Interviewer: The target, from a Legionella quinlivanii peptide synthase, has this sequence: MNTQQFNTLIADEEIPDGLIDSLQKCWLELFNSTSIDLNESFFHLGADSITVLKLLFRIQQQFGIRLVFRDIFENPTINLQAHLIKCKTHELS

The starting nanobody, numbered sequentially along its chain, is: QVQLVESGGGLVQAGGSLRLSCAVSGRISSDAVFGWFRQAPGKEREFVAGIFRSDGYTYVADSAKGRFTISRDNAKNSVYLQMDSLKPEDTALYYCAALQLSIHLDLPFEELFQYWGQGTQVTVSS

Co-folded model of the target and the binder:
């Protein structure tokens, strides 16, 4: 598989509204909040390691995707995590 | 330093129920996560359910969703797994496990569990 094939998957990357909405719901519940900007940092909202672990559980439960701590540290926003989840879902298909 | 002792296993007919208990002793941080895992003969050990000691947040694996409920009693330092609508494929040795948070950036969450009980056998007859 070459870079062009991966770029094609990412270029078709309008994230389905359902994915972002579902992921945002996870974040809203974790922070007990009514609104979170899609580019806000998970860690700027006051997350600690327990919060990260809960997010990993929720992502596994909601999307069937097993992420690790590094994935959250490297992808700290809803938009970045939605992209990562979409990419990993395609790899499983 | 943390010890886990499971109980409540046994033989049950398909469709039946069992409640597993896990007595937890030793120093346990408020950050601890408790889990139930199971291992059937010839299979890899798999995660079943987990619960956060601090606030009771729970996660249940897809294979057990809607049938199994994890709970805890912090005053008794105990963790429970209520298993309903049991099937023969639920037959396994069930382990209680605990994670006291230690960050490993590249390990899946199941591999973070450090403390393990000896297991309690659940056998579901058809």
């Amino acid at each position: 598989m070459n870079t062009q094939q991966f770029n094609t998957l990412i270029a078709d990357e309008e994230i389905p509204d359902g994915l972002i909405d579902s992921l945002q719901k996870c974040w809203l519940e974790l922070f007990n909040s009514t609104s979170i900007d899609l580019n806000e940092s998970f860690f700027h909202l006051g997350a600690d390691s327990i919060t990260v672990l809960k997010l990993l559980f929720r992502i596994q439960q909601q999307f069937g995707i097993r992420l690790v701590f590094r994935d959250i540290f490297e992808n700290p926003t809803i938009n970045l995590q939605a992209h990562l989840i979409k990419c990993k879902t395609h790899e499983l298909s | 330093q943390v010890q886990l002792v499971e109980s409540g296993g046994g033989l049950v007919q398909a469709g039946g129920s069992l409640r597993l208990s896990c007595a937890v002793s030793g120093r346990i941080s408020s950050d601890a996560v408790f889990g139930w895992f199971r291992q059937a003969p010839g299979k890899e050990r798999e995660f079943v359910a987990g619960i956060f000691r601090s606030d009771g947040y729970t996660y249940v694996a897809d294979s057990a969703k809607g049938r199994f409920t994890i709970s805890r009693d912090n005053a008794k330092n105990s963790v429970y797994l209520q298993m309903d609508s049991l099937k023969p494929e639920d037959t396994a040795l069930y382990y209680c496990a605990a994670l006291q948070l230690s960050i490993h950036l590249d390990l899946p969450f199941e591999e973070l569990f450090q403390y393990w009980g000896q297991g309690t056998q659940v056998t579901v007859s058809s």

Where do they meet?

Designer: On a largely helical face. The binder's CDR2 lies against the target's Ile50, Leu53, Lys54 and Phe57, while CDR3 extends to the loop residue Arg66 and to Phe69, Arg70 and Phe73. The structures and binding changes here are all computed, with nothing measured.

Interviewer: In the binder's CDR2, Phe52 touches the target's Ile50, Leu53, Lys54 and Phe57, and Tyr57 rests on Lys54. Would you expect Phe52→Tyr with Tyr57→Arg to help engagement?

Designer: No, they should hinder it, and the variant cannot be placed reliably. A hydroxyl may sit poorly in that greasy patch, or arginine may repel the target's Lys54.

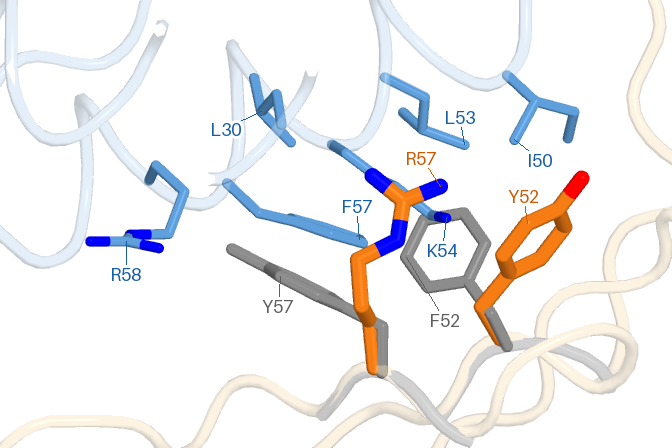
Phe52→Tyr and Tyr57→Arg overlaid on the earlier pose near the target's Ile50, Leu53, Lys54 and Phe57, with old side chains gray, new ones orange and target residues blue. Only one of the repeated predictions is pictured each time, with dashes for its possible hydrogen bonds; the description keeps to bonds found in a majority of the models.

Interviewer: In CDR3, His104 grazes the target's Phe69, and Asp106 forms a salt bridge with its Arg70. Does His104→Ile with Asp106→Gln enhance affinity?

Designer: No, predicted affinity is greatly diminished, and no trustworthy pose emerges. Neutral glutamine cannot keep the salt bridge, a plausible cost, though isoleucine may contribute.

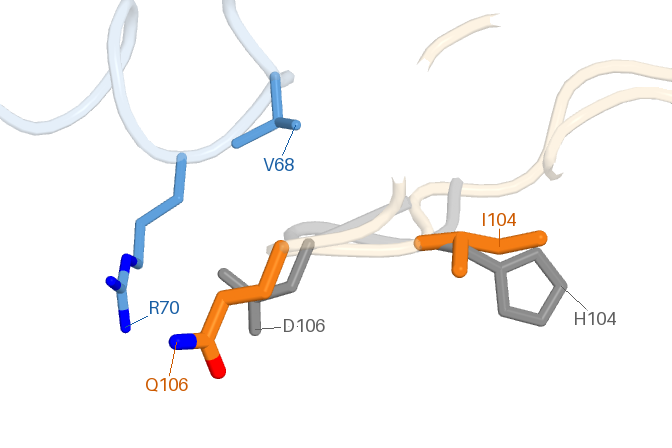
His104→Ile and Asp106→Gln beside the target's Val68 and Arg70.

Interviewer: The binder's Phe109, in CDR3, lies against the target's Phe57. Is the Phe109→Trp variant a stronger binder or a weaker one?

Designer: A stronger one, as predicted, and it becomes the current lead. Tryptophan keeps that contact, reaches the target's Leu53 and Gln60, and hydrogen-bonds to the latter. Its larger ring and NH group probably both help here.

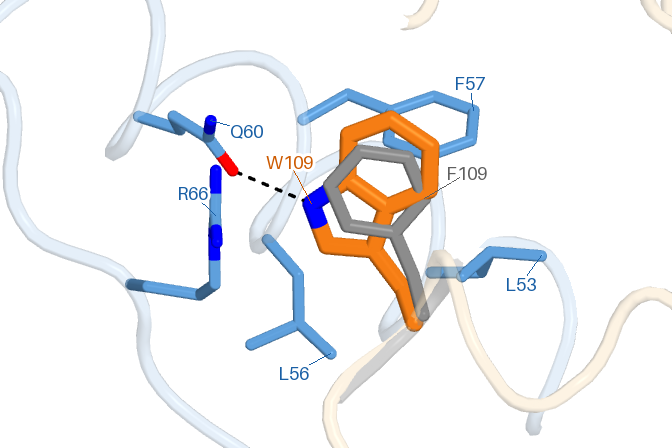
Phe109→Trp among the target's Leu53, Leu56, Phe57 and Gln60.

Interviewer: The binder's Ile28, in CDR1, has no lasting target contact, and His104 only brushes the target's Phe69. Say what Ile28→Thr with His104→Asp does to the interaction.

Designer: They loosen it in the model. Neither new residue holds on to the target, so the contacts offer little explanation.

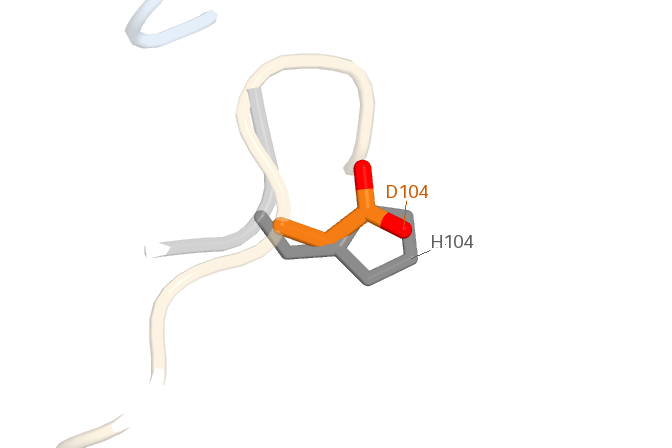
His104→Asp, with no target residue near enough to draw.

Interviewer: Tyr59, in CDR2, leans on the target's Phe57 and Gln61. Should Tyr59→Ser help engagement?

Designer: No, predicted engagement seems unaffected, so the current lead stays. Serine touches only the target's Phe57, and the binder's Trp109 loses its hydrogen bond. Perhaps in compensation, the binder's Val33 reaches the target's Phe57, and its Tyr57 reaches Leu30.

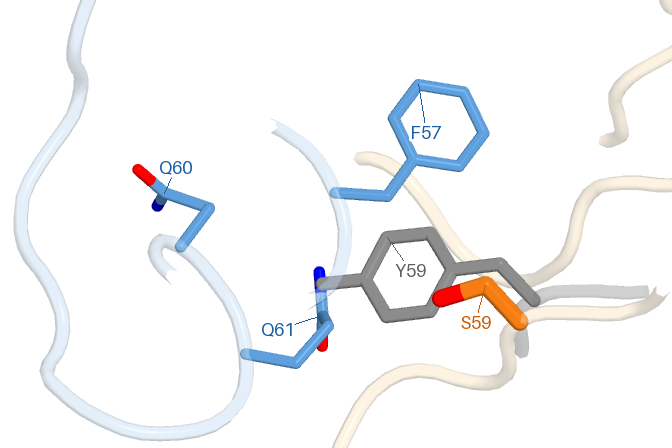
Tyr59→Ser near the target's Phe57, Gln60 and Gln61.

Interviewer: The current lead still has Tyr59 on the target's Phe57 and Gln61, and Trp109 on Leu53, Phe57 and Gln60. Does Tyr59→Ser with Trp109→Val enhance affinity?

Designer: Yes, predicted affinity is enhanced, and both carry forward. Valine gives up the target's Gln60 but keeps Leu53 and Phe57. Serine, Val33 and the binder's framework residue Phe47 all meet the target's Phe57, and Phe47 also reaches Gln61. Serine alone is neutral, so trimming position 109 alongside it seems to let neighboring side chains close in.

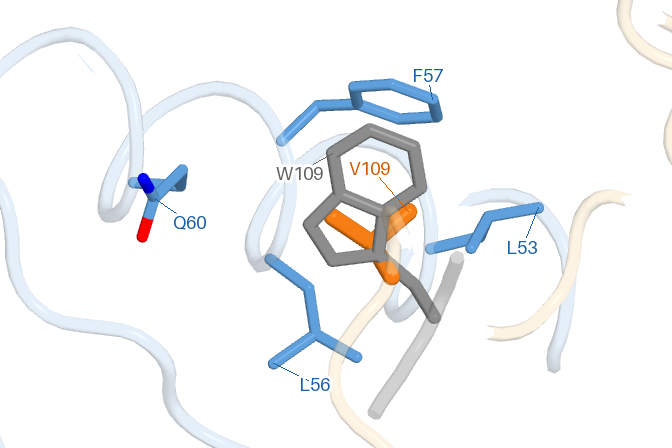
Trp109→Val facing the target's Leu53, Leu56, Phe57 and Gln60.

Interviewer: The binder's Tyr57 now touches the target's Leu30, Lys54 and Arg58, with a hydrogen bond to Arg58. Does Tyr57→His make a stronger binder or a weaker one?

Designer: A weaker one, by prediction. Histidine retains only Lys54, and although the binder's Val109 picks up the target's Leu56, its Phe47 loses Gln61. The smaller, more polar ring probably cannot cover the same surface.

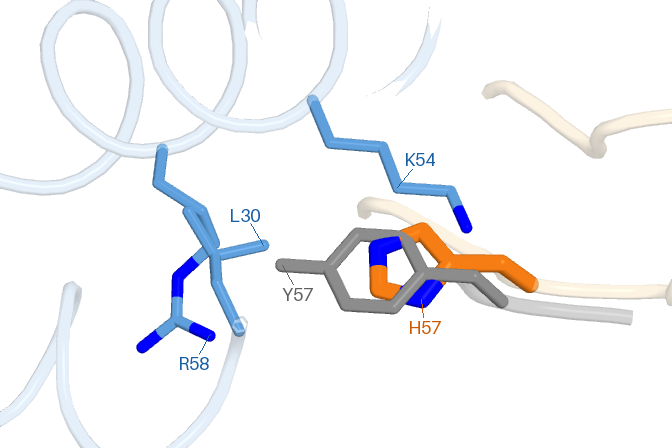
Tyr57→His beside the target's Leu30, Lys54 and Arg58.

Interviewer: Take that same tyrosine, plus CDR3's Glu111, which forms a salt bridge with the target's Arg66. What does Tyr57→Asp with Glu111→Tyr do?

Designer: The modelled interaction loosens. Aspartate makes salt bridges with the target's Lys54 and Arg58 but leaves Leu30, while Tyr111 finds no stable partner. The new charge pairs apparently cannot repay the lost ring packing and Arg66 bridge together.

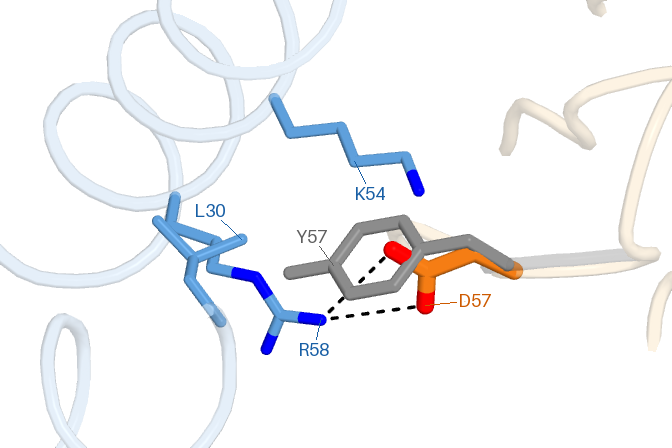
Tyr57→Asp with the target's Leu30, Lys54 and Arg58.

Interviewer: The binder's Phe52 covers the target's Ile50, Leu53, Lys54 and Phe57, and Ile103 in CDR3 touches Phe69. Would you expect Phe52→Thr with Ile103→Leu to help?

Designer: No, they should hinder engagement severely, and the pose becomes uncertain. I suspect threonine is too small to replace that central ring, but this step cannot clear leucine.

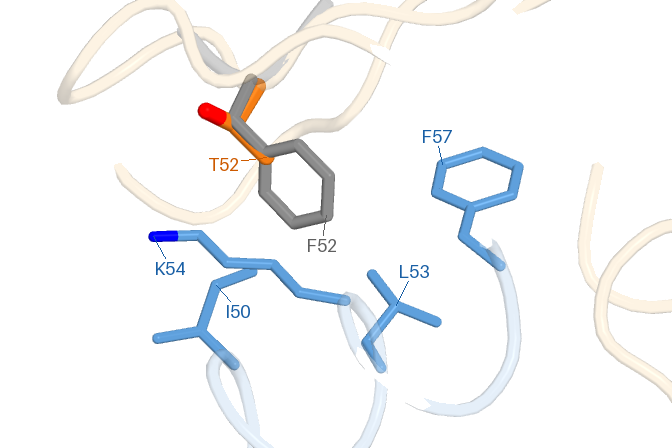
Phe52→Thr opposite the target's Ile50, Leu53, Lys54 and Phe57.

Interviewer: His104 still just skims the target's Phe69. Does His104→Asp alone improve affinity over the current lead?

Designer: No, computed affinity is diminished. Aspartate skims Phe69 too, and the binder's Leu105 gains contact there, but its Leu101 loses the target's Ile50 and its Phe47 loses Gln61. The effect may be indirect, through the shape of CDR3.

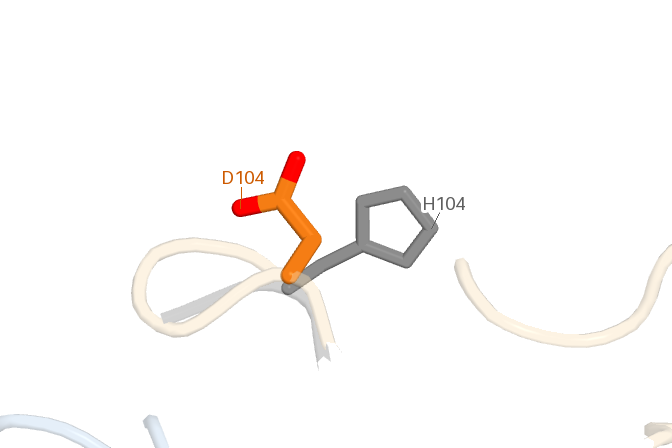
His104→Asp, shown without target residues because none is close enough.

Interviewer: Ser102, in CDR3, makes no consistent target contact. Is the Ser102→Arg variant stronger or weaker?

Designer: Neither; it is predicted to bind equivalently and is not kept. The binder's Val109 adds the target's Leu56, but arginine itself finds no partner, which probably explains the tolerance.

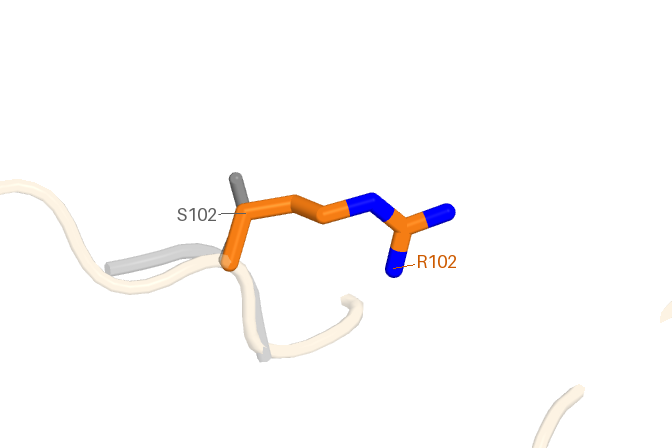
Ser102→Arg, with no target residue within drawing range.

Interviewer: The binder's Tyr57 spans the target's Leu30, Lys54 and Arg58, while Phe113 in CDR3 rests on the target's Phe57. Say what Tyr57→Ser with Phe113→His does.

Designer: They loosen the predicted interaction sharply, leaving no dependable pose. Both trade a large aromatic side chain for something smaller and more polar, so either could strip away useful packing.

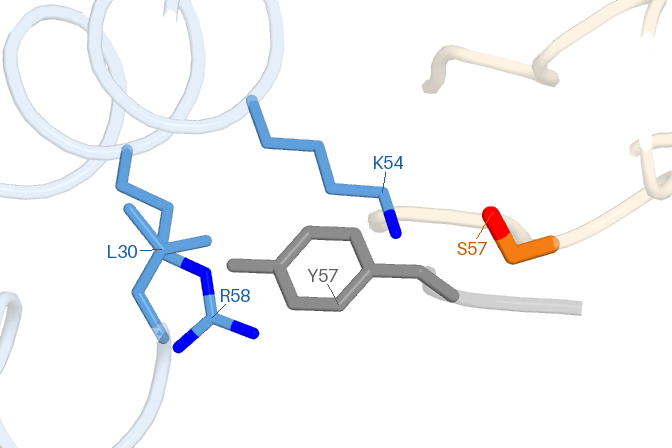
Tyr57→Ser near the target's Leu30, Lys54 and Arg58.

Interviewer: Starting from those same residues and contacts, should Tyr57→Trp with Phe113→Arg help engagement?

Designer: No, they should hinder it greatly, and again the model cannot settle on a placement. Tryptophan may be too bulky, or arginine may put a charge where a nonpolar ring fits better.

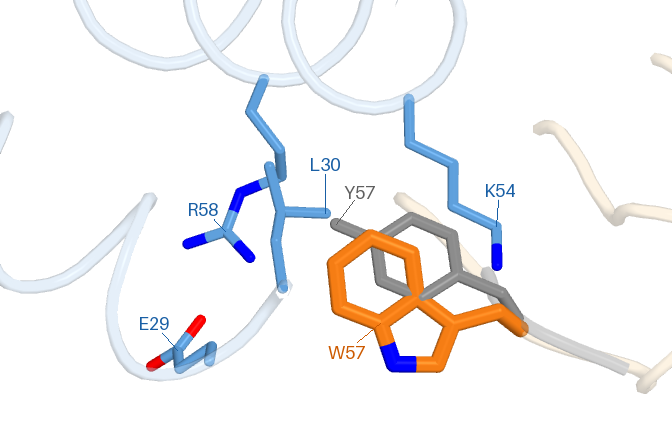
Tyr57→Trp overlaid on the earlier pose, near the target's Glu29, Leu30, Lys54 and Arg58.

Interviewer: In CDR3, Leu105 makes backbone hydrogen bonds with the target's Phe69 and Arg70 and lies against Arg70 and Phe73. Val109 touches the target's Leu53 and Phe57. Does Leu105→Glu with Val109→Trp enhance affinity?

Designer: No, predicted affinity is diminished. Glutamate keeps leucine's contacts and adds a salt bridge to Arg70, and tryptophan adds the target's Leu56. But the binder's Phe47 and Phe113 both leave the target's Phe57. Tryptophan may crowd them in this background, or glutamate may suit Phe73 poorly.

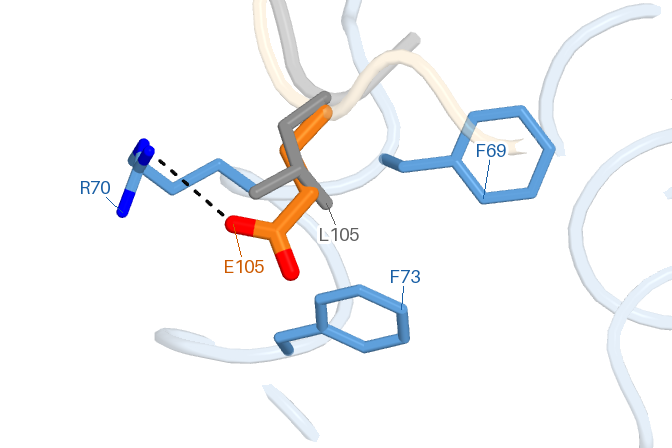
Leu105→Glu beside the target's Phe69, Arg70 and Phe73.

Interviewer: From that same leucine and valine, does Leu105→Phe with Val109→Phe give a stronger binder or a weaker one?

Designer: A weaker one in the prediction. Phe105 keeps the backbone bonds and adds packing on the target's Phe69, while Phe109 trades Leu53 for Gln60. The binder's Ser59 gains a hydrogen bond to the target's Gln61, but its Phe47 loses that residue and its Asp31 loses Ile50. The added bulk may shift the binder, though the contacts give no clear cause.

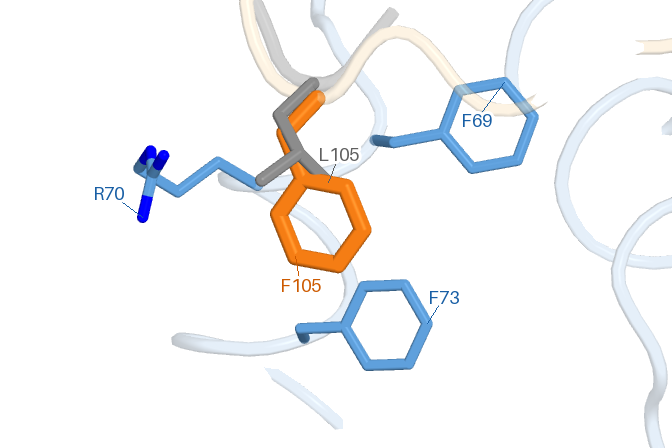
Leu105→Phe against the target's Phe69, Arg70 and Phe73.

Interviewer: The binder's Tyr57 still touches the target's Leu30, Lys54 and Arg58, hydrogen-bonding to Arg58, and Val109 touches the target's Leu53 and Phe57. What does Tyr57→Phe with Val109→Phe do?

Designer: They tighten the predicted interaction, and both are kept. The ring at position 57 retains its packing without the hydroxyl, while the backbone of the binder's Thr58 now hydrogen-bonds to the target's Arg58. Phe109 meets the target's Phe57 and Gln60, and Ser59 bonds to Gln61, which the binder's Phe47 leaves. The ring seems to matter more than its hydroxyl, but neither substitution is tested alone.

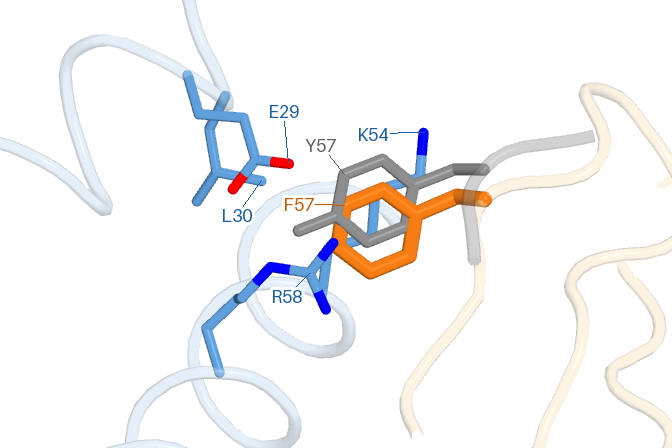
Tyr57→Phe among the target's Glu29, Leu30, Lys54 and Arg58.

Interviewer: Which design is best overall?

Designer: That one, predicted to bind far better than the start, with moderate confidence in its interface. Position 109 is back to phenylalanine, so the net substitutions are Tyr57→Phe and Tyr59→Ser.

Its sequence is: QVQLVESGGGLVQAGGSLRLSCAVSGRISSDAVFGWFRQAPGKEREFVAGIFRSDGFTSVADSAKGRFTISRDNAKNSVYLQMDSLKPEDTALYYCAALQLSIHLDLPFEELFQYWGQGTQVTVSS

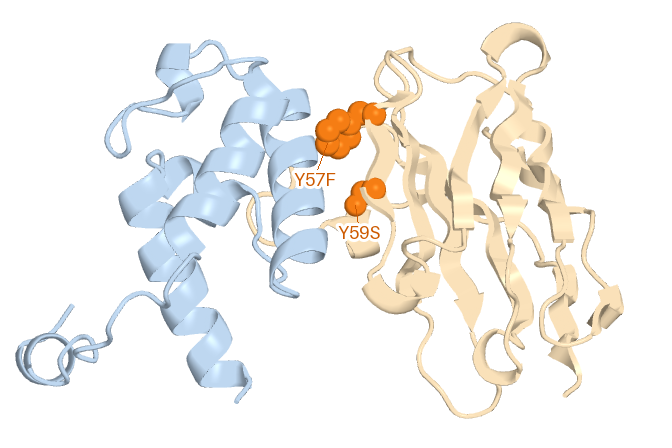
The final complex, with the target pale blue, the binder pale orange and side chains that differ from the start as orange spheres.

Interviewer: So what does this target want from a binder?

Designer: The predictions favor nonpolar packing around the target's Phe57, supplied by the binder's Val33, Phe47, Phe52, Phe109 and Phe113, with Phe52 also covering Ile50 and Leu53. At binder position 57 they favor a six-membered aromatic ring across the target's Leu30, Lys54 and Arg58. Position 109 suits a hydrophobic side chain whose best size depends on its neighbors, and a small serine at 59 works with the right partners.

Around that core, the favored design keeps Leu105 with its backbone bonds, and the binder's Asp55, Asp106 and Glu110 paired with the target's Lys54, Arg70 and Arg66, respectively.

The predictions disfavor histidine at 57 and aspartate at 104. Variants replacing Phe52, Leu105, Asp106, Glu111 or Phe113 also fare worse, though each carries another substitution. Avoid trading away ring packing or existing charge pairs for new salt bridges, which bring no predicted gain in the combinations tried.